Interviewer: The target is a GH36 C-terminal domain-containing protein from Lactiplantibacillus: MIKYQQLKSTFIKAHFYRLPTTRHVVAWLLVTADKKQAICCYLNGLNSAVKTQHPLPLHYLDAELTYSDSSGNSYTGHQLNTMGIPLKPTNADFTSQLIYLRQS

The starting antibody Fv, numbered sequentially along each chain, is: VH: EVQLVESGGGLVQPGGSLRLSCAASGYSISNYNTNWVRQAPGKGLEWVGRIAIYPGQIQYSGKFKGRFTISADTSKNTAYLQMNSLRAEDTAVYYCARREYINDEYDYVWGQGTLVTVSS VL: DIQMTQSPSSLSASVGDRVTITCRSSQSLLFGDGNNFLEWYQQKPGKAPKLLIYKASTLESGVPSRFSGSGSGTDFTLTISSLQPEDFATYYCFQMWDKSATFGQGTKVEIK

Computed backbone of the complex, before any changes:
């Protein structure tokens, strides 16, 4: 509840993007106007037999900035836009991840 | 189930080199960050650095950049800490740890540690 | 670099006492998602550290409820509401901001 209100105030005017993905994944990106903060959300749908996850290109970040996630991982915007954010493997259908990124 | 086991510690002379190994089991190191943390006898914990195999990023505490090198071999599911130009103050127990923030929870595992003694 | 300062460096207490350890960071650990990314670890002699608290106030699974964390921004507190014999250990706060990570210097808790 409190976390939602703080995220809401930061992202209320953010740009929303549906990300290109494979047919087994649906993903979105919220990016603040200054591109200094972003939220990536993805959802694995009902899988086929293949459970391999690929990095998810984010496309809309500032290529010249460096971003950090809540695990302390650091990426350039160029890496995130082209190579993508790593997705953790899962053996369950209908799982989701939410990844908060901020300029570091 | 999920385990990290450090090895390669021992006695080494000042100026020498040593490579520590962190063997992972129960998961693939390709999917997680591996951290190195050390603790000198009677002292506190000190972060050395970490490797994120994707996107191939390695970070170091500024104290160790240039003397210590972190690497990994995914075919052996093992991370490494190469320590060069060792000094007496590098005497410590060295831990490896997996630490990730996944789905609003921390997911972490520590190894048991391996002792490195640097003395004449 | 973010400095992490713990207080006190050591303390001695009796079983059943309430114990409070503080940690101050040189920069805010409050992130835009509303979380404070500050962890508390317990370490017993000869053992690897054990996570007690993450995100400043969230209790790790399997950790007794007598442990609690509080604080936001730069000032954080670990509380043991009723100290037990198995709680003598050294406690560390920890942050991993961006490209670096820092432990506090540690607080040794001794039980009389």
């Amino acid at each position: 509840m409190i976390k939602y209100q703080q995220l809401k105030s930061t992202f209320i005017k953010a740009h929303f993007y549906r990300l290109p993905t494979t047919r087994h994944v649906v993903a979105w990106l919220l990016v603040t106007a200054d591109k200094k903060q972003a939220i990536c959300c993805y959802l694995n749908g009902l899988n086929s037999a293949v459970k391999t996850q690929h990095p998810l290109p984010l496309h809309y970040l500032d290529a010249e900035l460096t971003y950090s996630d809540s695990s302390g991982n650091s990426y350039t915007g160029h890496q995130l836009n082209t190579m993508g954010i790593p997705l953790k493997p899962t053996n369950a259908d209908f799982t989701s991840q939410l990844i908060y990124l901020r300029q570091s | 189930e999920v385990q990290l086991v450090e090895s390669g510690g021992g006695l080494v002379q000042p100026g020498g080199s040593l490579r520590l190994s962190c063997a992972a089991s129960g998961y693939s190191i390709s999917n997680y960050n591996t951290n190195w943390v050390r603790q000198a006898p009677g002292k506190g914990l000190e972060w050395v650095g970490r490797i994120a195999i994707y996107p191939g990023q390695i970070q170091y505490s500024g104290k160790f950049k240039g003397r210590f090198t972190i690497s990994a071999d995914t075919s052996k599911n093992t991370a490494y800490l190469q320590m060069n130009s060792l000094r007496a103050e590098d005497t410590a127990v060295y831990y490896c740890a997996r630490r990730e923030y996944i789905n609003d929870e921390y997911d972490y595992v520590w190894g048991q540690g391996t002792l490195v003694t640097v003395s004449s | 670099d973010i400095q992490m300062t713990q207080s006190p460096s050591s303390l001695s207490a009796s079983v059943g006492d309430r114990v409070t350890i503080t940690c101050r960071s040189s920069q805010s650990l409050l992130f835009g998602d509303g979380n404070n990314f500050l962890e508390w670890y317990q370490q017993k002699p000869g053992k690897a550290p054990k996570l007690l608290i993450y995100k400043a106030s969230t209790l790790e699974s399997g950790v007794p409820s007598r442990f609690s964390g509080s604080g936001s921004g730069t000032d954080f507190t670990l509380t043991i509401s009723s100290l037990q014999p198995e709680d003598f250990a050294t406690y560390y706060c920890f942050q991993m901001w961006d490209k670096s990570a820092t432990f506090g210097q540690g607080t040794k808790v001794e039980i009389k």

Designer: All structures, and every gain, loss or tie in binding, are computed rather than measured.

Interviewer: Round one is VH Y101→W/N103→D with VL D98→F. Y101 contacts target S70 and S71, N103 touches target Q97, and D98 hydrogen-bonds to target S68 and S104. Tighter, looser or the same?

Designer: About the same, by prediction, so the start remains the incumbent. The pose shifts: VH W101 meets target P86, VH D103 takes over a backbone hydrogen bond to target S71, and VL F98 grazes target R102. New contacts may offset lost ones.

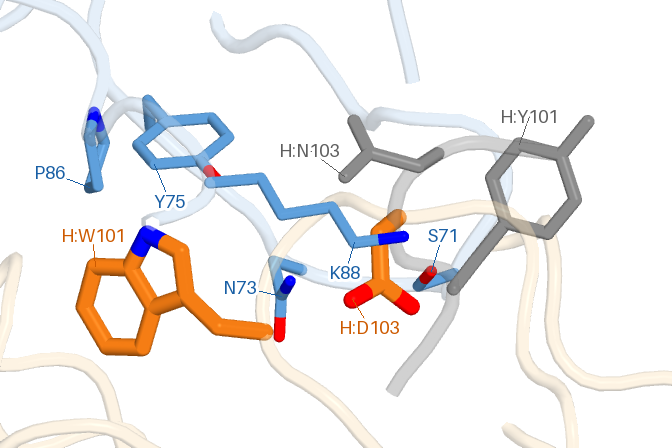
VH Y101→W/N103→D near target S71, P86 and K88, with old side chains gray, new ones orange and target residues blue. Each close-up shows one of several predicted models, with close polar atoms joined by dashes; some don't hold up in repeat predictions, and the text doesn't count them.

Interviewer: VH E100 hydrogen-bonds to target S71 and forms a salt bridge with target K88, while VH A52 and Y106 graze target N73 and S70, respectively. Does VH A52→V/E100→F/Y106→W hurt binding?

Designer: Yes, predicted binding suffers, and no reliable pose emerges. Phenylalanine cannot form that salt bridge, which may contribute.

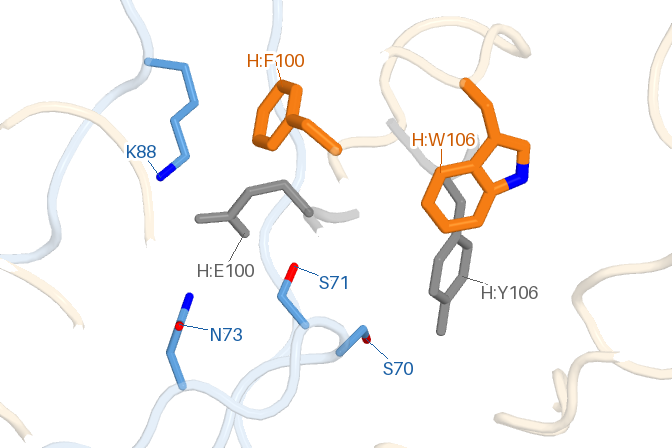
VH E100→F/Y106→W overlaid on the earlier pose, near target S70, S71 and K88.

Interviewer: VH P55 rests on target Y75 and Q79, and VH N103 on target Q97. VL G32 hydrogen-bonds to target Y100, and VL D98 to target S68 and S104. Does VH P55→L/N103→R with VL G32→N/D98→V leave affinity intact?

Designer: No, predicted affinity drops. The pose is uncertain, but replacing proline and glycine could reshape the contacting loops.

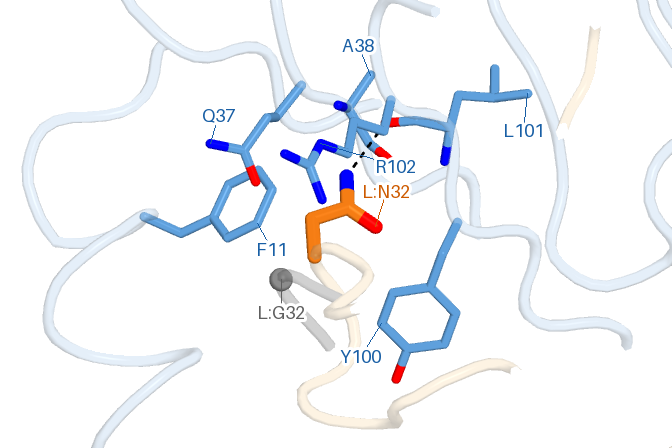
VL G32→N near target F11, Q37 and Y100.

Interviewer: VH R50 hydrogen-bonds to the backbone of target G72, and VH Y101 lies against target S70 and S71. Which binds more strongly, VH R50→G/Y101→L or the incumbent?

Designer: The incumbent, as modelled. The variant cannot be placed reliably; losing arginine's reach and tyrosine's ring plausibly loosens its hold on this target turn.

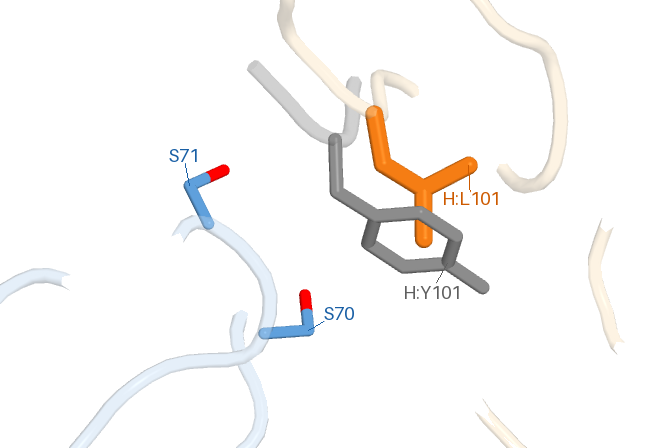
VH Y101→L beside target S70 and S71.

Interviewer: VH E100→S/Y101→M with VL D33→H changes the VH pair contacting target S70, S71 and K88, and an aspartate touching target L7 and Y100. Your verdict?

Designer: Looser, by prediction, with no dependable pose. Serine is short and uncharged, so the missing salt bridge is again a suspect.

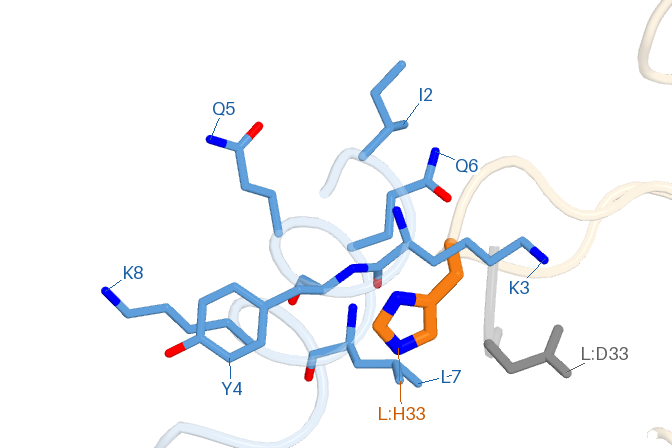
VL D33→H overlaid on the earlier pose, near target K3, Q6 and L7.

Interviewer: VH E100 and D104 pair with target K88 and K3, respectively, and VH Y106 brushes target S70. Does VH E100→P/D104→R/Y106→K hurt?

Designer: Yes, computed binding weakens. The new contacts are unclear, but removing two negative charges and adding two positive ones probably suits those lysines poorly.

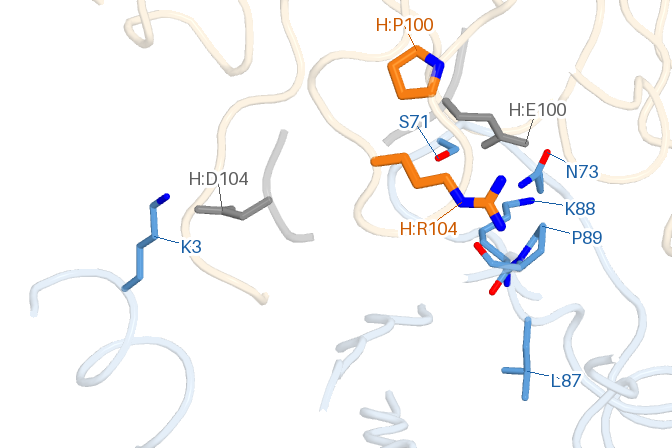
VH E100→P/D104→R overlaid on the earlier pose, near target K3 and K88.

Interviewer: Take VH Y101→N with VL G34→N/K55→Y. Y101 contacts target S70 and S71, G34 skims target K3 and Q6, and K55 sits near the similarly charged target K3. Is affinity intact?

Designer: No, it is predicted to fall, and the pose is unsettled. Losing the VH ring may outweigh any relief from repulsion, though the replacements cannot be separated.

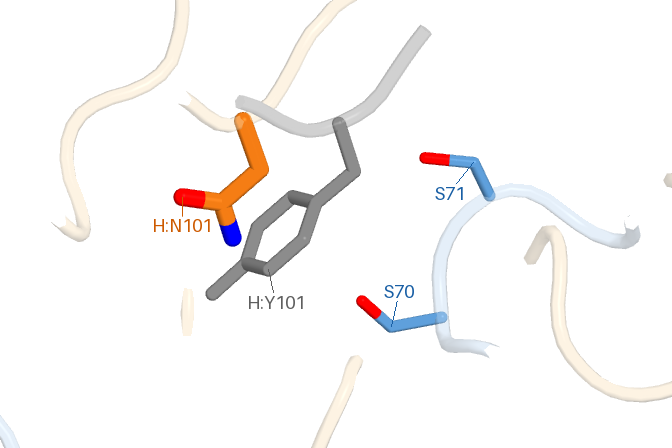
VH Y101→N beside target S70 and S71.

Interviewer: VH E100→I with VL D98→N alters the glutamate bonded to target S71 and K88 and the aspartate bonded to target S68 and S104. How does it rank?

Designer: The incumbent is predicted stronger, and the variant has no trustworthy pose. Asparagine can still hydrogen-bond whereas isoleucine's side chain cannot, making the VH replacement the likelier cause.

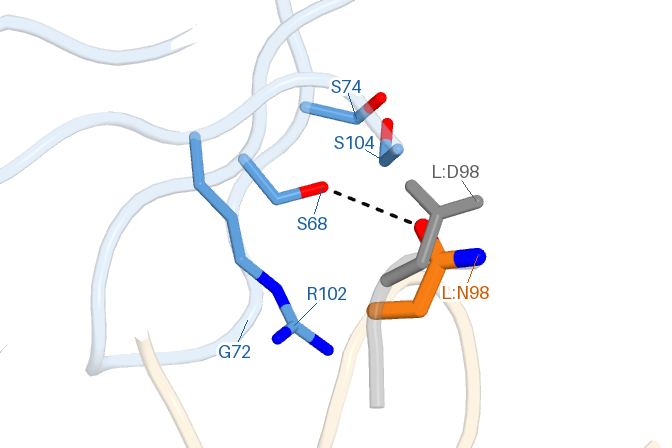
VL D98→N near target S68, R102 and S104.

Interviewer: VL G34 skims target K3 and Q6, while VL S100 has no lasting target contact. What is the verdict on VL G34→M/S100→K?

Designer: Far tighter, by prediction, and it becomes the incumbent. Neither new residue steadily touches the target, but the pose shifts. VH S30 and N31 gain hydrogen bonds to target Q53, and VH N33 to target S71, while VH Y54 leaves target M83 and G84. The effect may be indirect; local contacts do not explain it.

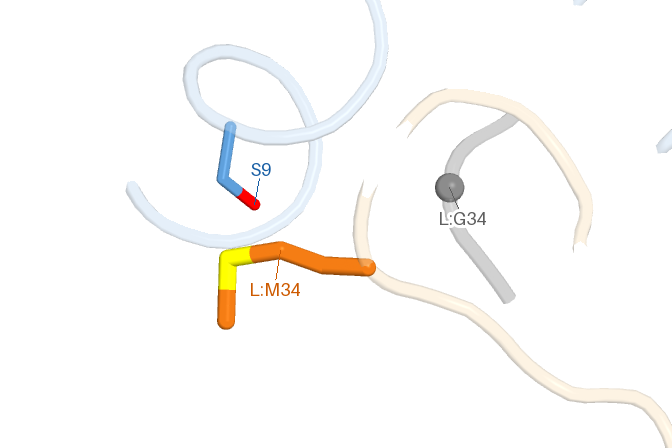
VL G34→M near target S9, with the old binder overlaid on the new pose.

Interviewer: VH R99 now hydrogen-bonds to the backbone of target S70, and VL D33 grazes target S9, T10 and I12. Does VH R99→S with VL D33→Q hurt?

Designer: Yes, predicted binding falls sharply, leaving no credible pose. Serine may be too small to fill arginine's space, though the VL replacement could also matter.

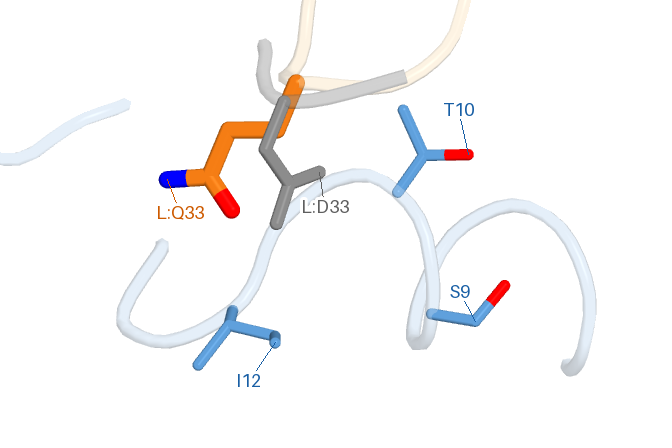
VL D33→Q near target S9, T10 and I12.

Interviewer: Consider VH R99→F/Y101→F with VL M34→G/K99→R. VH R99 bonds to target S70, and VH Y101 contacts target S70, S71 and Y100. VL M34 has no steady partner, and VL K99 touches target S74. Does affinity hold?

Designer: No, computed affinity drops. In a shifted pose, VH F101 keeps target S70 and S71 but loses target Y100, and VH F99 only brushes target S71. VL G34 skims target K3 and Q6, and VL R99 meets target S104. Lost hydrogen bonds to target Q53 may contribute.

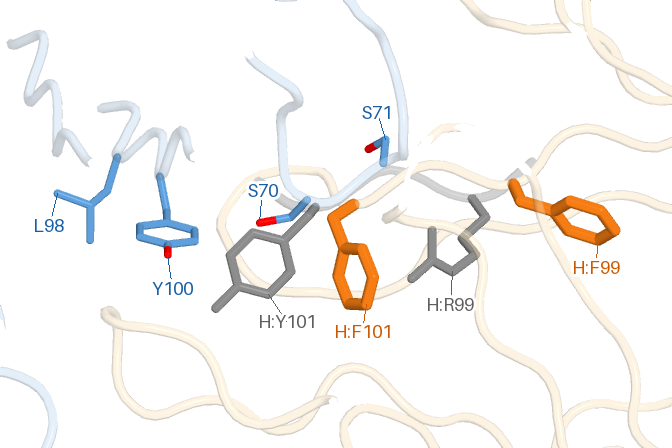
VH R99→F/Y101→F near target S70, S71 and Y100.

Interviewer: VL F31 nestles among target residues including F11, I39 and Y100, and VL G32 hydrogen-bonds to target Q37. VL F37 touches target S70 and Y100, and VL W97 target R102. Rank VL F31→H/G32→T/F37→I/W97→E against the incumbent.

Designer: The incumbent is predicted far stronger. The variant's placement is uncertain, but it probably sacrifices too much nonpolar packing at once.

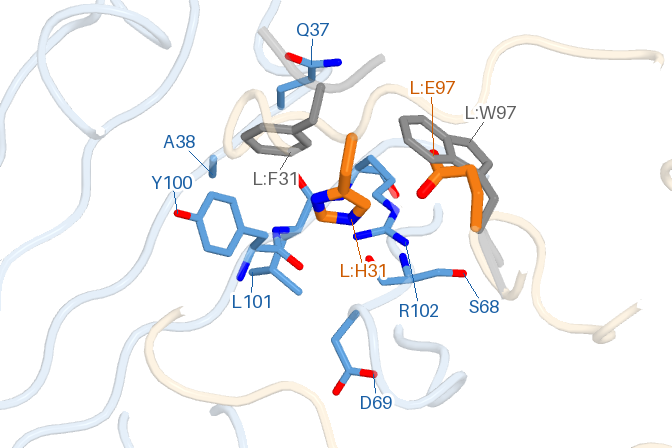
VL F31→H/W97→E overlaid on the earlier pose, near target Q37, Y100 and R102.

Interviewer: VH R99 still bonds to target S70. VL F31 occupies the patch around target Y100, VL M34 lacks a partner, and VL W97 leans on target R102. Your verdict on VH R99→F with VL F31→Y/M34→G/W97→S?

Designer: Tighter, as modelled; this becomes the incumbent, retaining VL K100. The pose shifts, with VL Y31 against target Y100 and R102. VL S97 hydrogen-bonds to target S70's backbone and, through its own backbone, to target R102. VH F99 and VL G34 make only glancing contact. Both also appear in round eleven's weaker variant, so the difference may lie in VL Y31 and S97, or in keeping VH Y101 and VL K99.

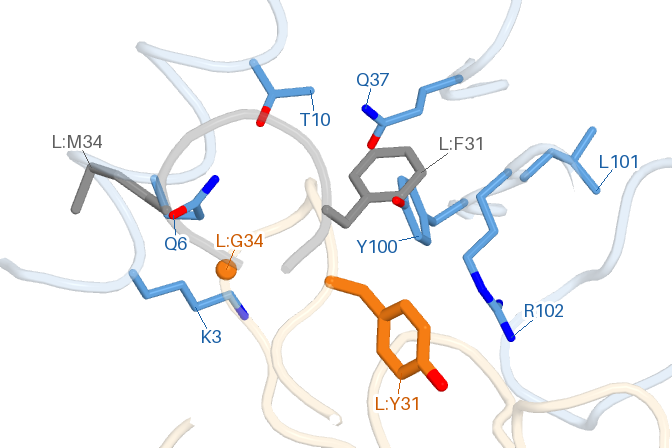
VL F31→Y/M34→G near target K3, Q6, Y100 and R102.

Interviewer: VH A52 grazes target N73, and VL D98 now only brushes target G72 and R102. Does VH A52→S with VL D98→S hurt?

Designer: No, predicted binding is essentially unchanged, and the incumbent stays. VH S52 hydrogen-bonds to target N73, perhaps offset by a lost backbone bond between VL M96 and target G72. VL S98 remains peripheral.

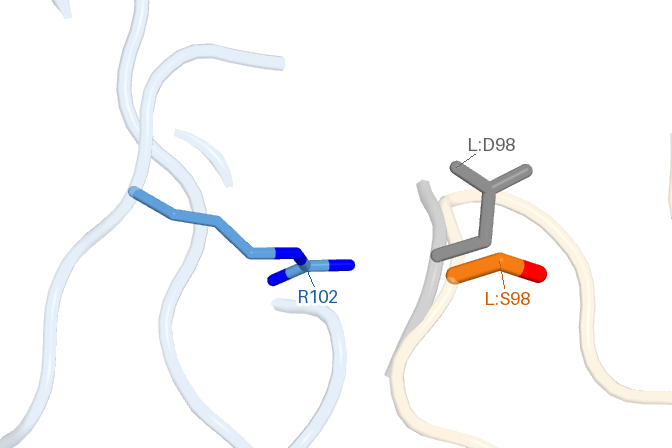
VL D98→S beside target R102.

Interviewer: VL F37 rests on target S70, VL K55 lies near target K3, and VL D98 brushes target G72 and R102. Does VL F37→P/K55→R/D98→S leave affinity intact?

Designer: Predicted affinity actually increases, and all three carry forward. The contacts do not explain why: VL P37 scarcely reaches target S70, VL R55 still faces a positive charge, and VL S98 keeps the same faint contacts. VL S97 even loses target S70.

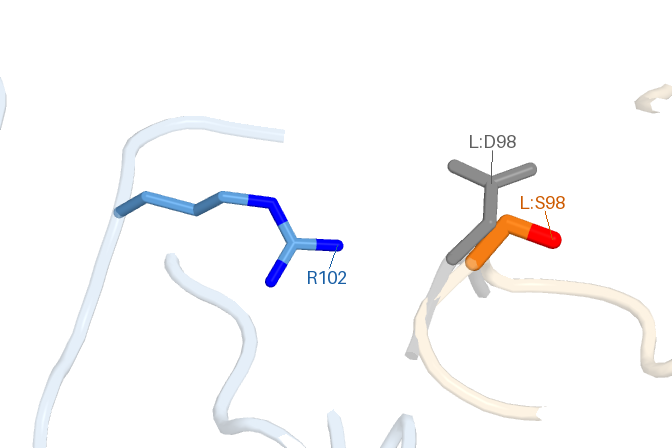
VL D98→S near target R102.

Interviewer: VH N33 hydrogen-bonds to target N73. VH Y54 covers target P55, M83 and P86 and bonds to target G84. VH P55 touches target Y75, and VL G34 skims target K3 and Q6. Which is stronger, VH N33→Q/Y54→N/P55→H with VL G34→D, or the incumbent?

Designer: The incumbent, by prediction. In a shifted pose, VH Q33 and H55 add hydrogen bonds to target S71 and Y75, respectively, but VH N54 hardly touches the target and VL D34 finds no steady partner. Losing the tyrosine's packing and VH D104's salt bridge to target K3 may outweigh the gains.

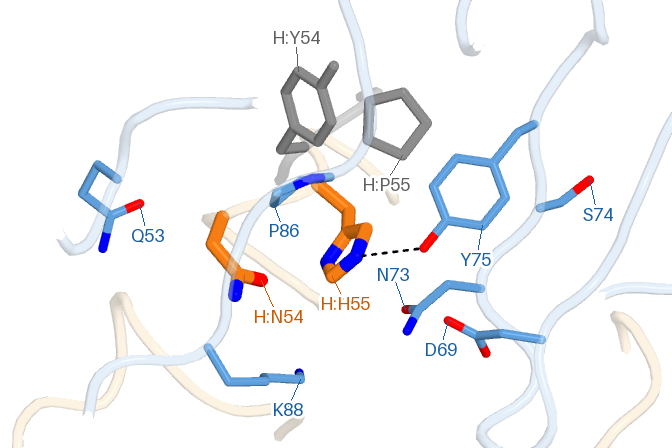
VH Y54→N/P55→H near target N73, Y75 and P86.

Interviewer: Which design is best overall?

Designer: Round fifteen's, predicted to bind far better than the start, with a confidently modelled interface. It carries VH R99→F and VL F31→Y/F37→P/K55→R/W97→S/D98→S/S100→K: VH: EVQLVESGGGLVQPGGSLRLSCAASGYSISNYNTNWVRQAPGKGLEWVGRIAIYPGQIQYSGKFKGRFTISADTSKNTAYLQMNSLRAEDTAVYYCARFEYINDEYDYVWGQGTLVTVSS VL: DIQMTQSPSSLSASVGDRVTITCRSSQSLLYGDGNNPLEWYQQKPGKAPKLLIYRASTLESGVPSRFSGSGSGTDFTLTISSLQPEDFATYYCFQMSSKKATFGQGTKVEIK

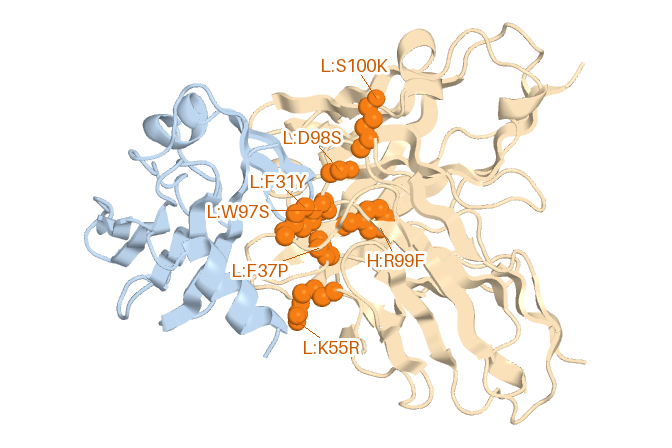
The final complex, with the target pale blue, the binder pale orange and side chains differing from the start as orange spheres.

Interviewer: What does this target want from a binder?

Designer: The predictions favor acidic VH E100 and D104 opposite target K88 and K3. They favor aromatic rings at VH 54 against target P55, M83 and P86, at VH 101 against target S70, and at VL 31 against target Y100 and R102. Polar VH N33, R50 and Q57 supply hydrogen bonds along target G72 to S74, while small serines suit VL 97 and 98.

They disfavor combinations that remove those VH acids, put nonaromatic residues at VH 54 or 101, or strip several large VL rings together. Every round combines replacements, so each single-position preference remains an inference.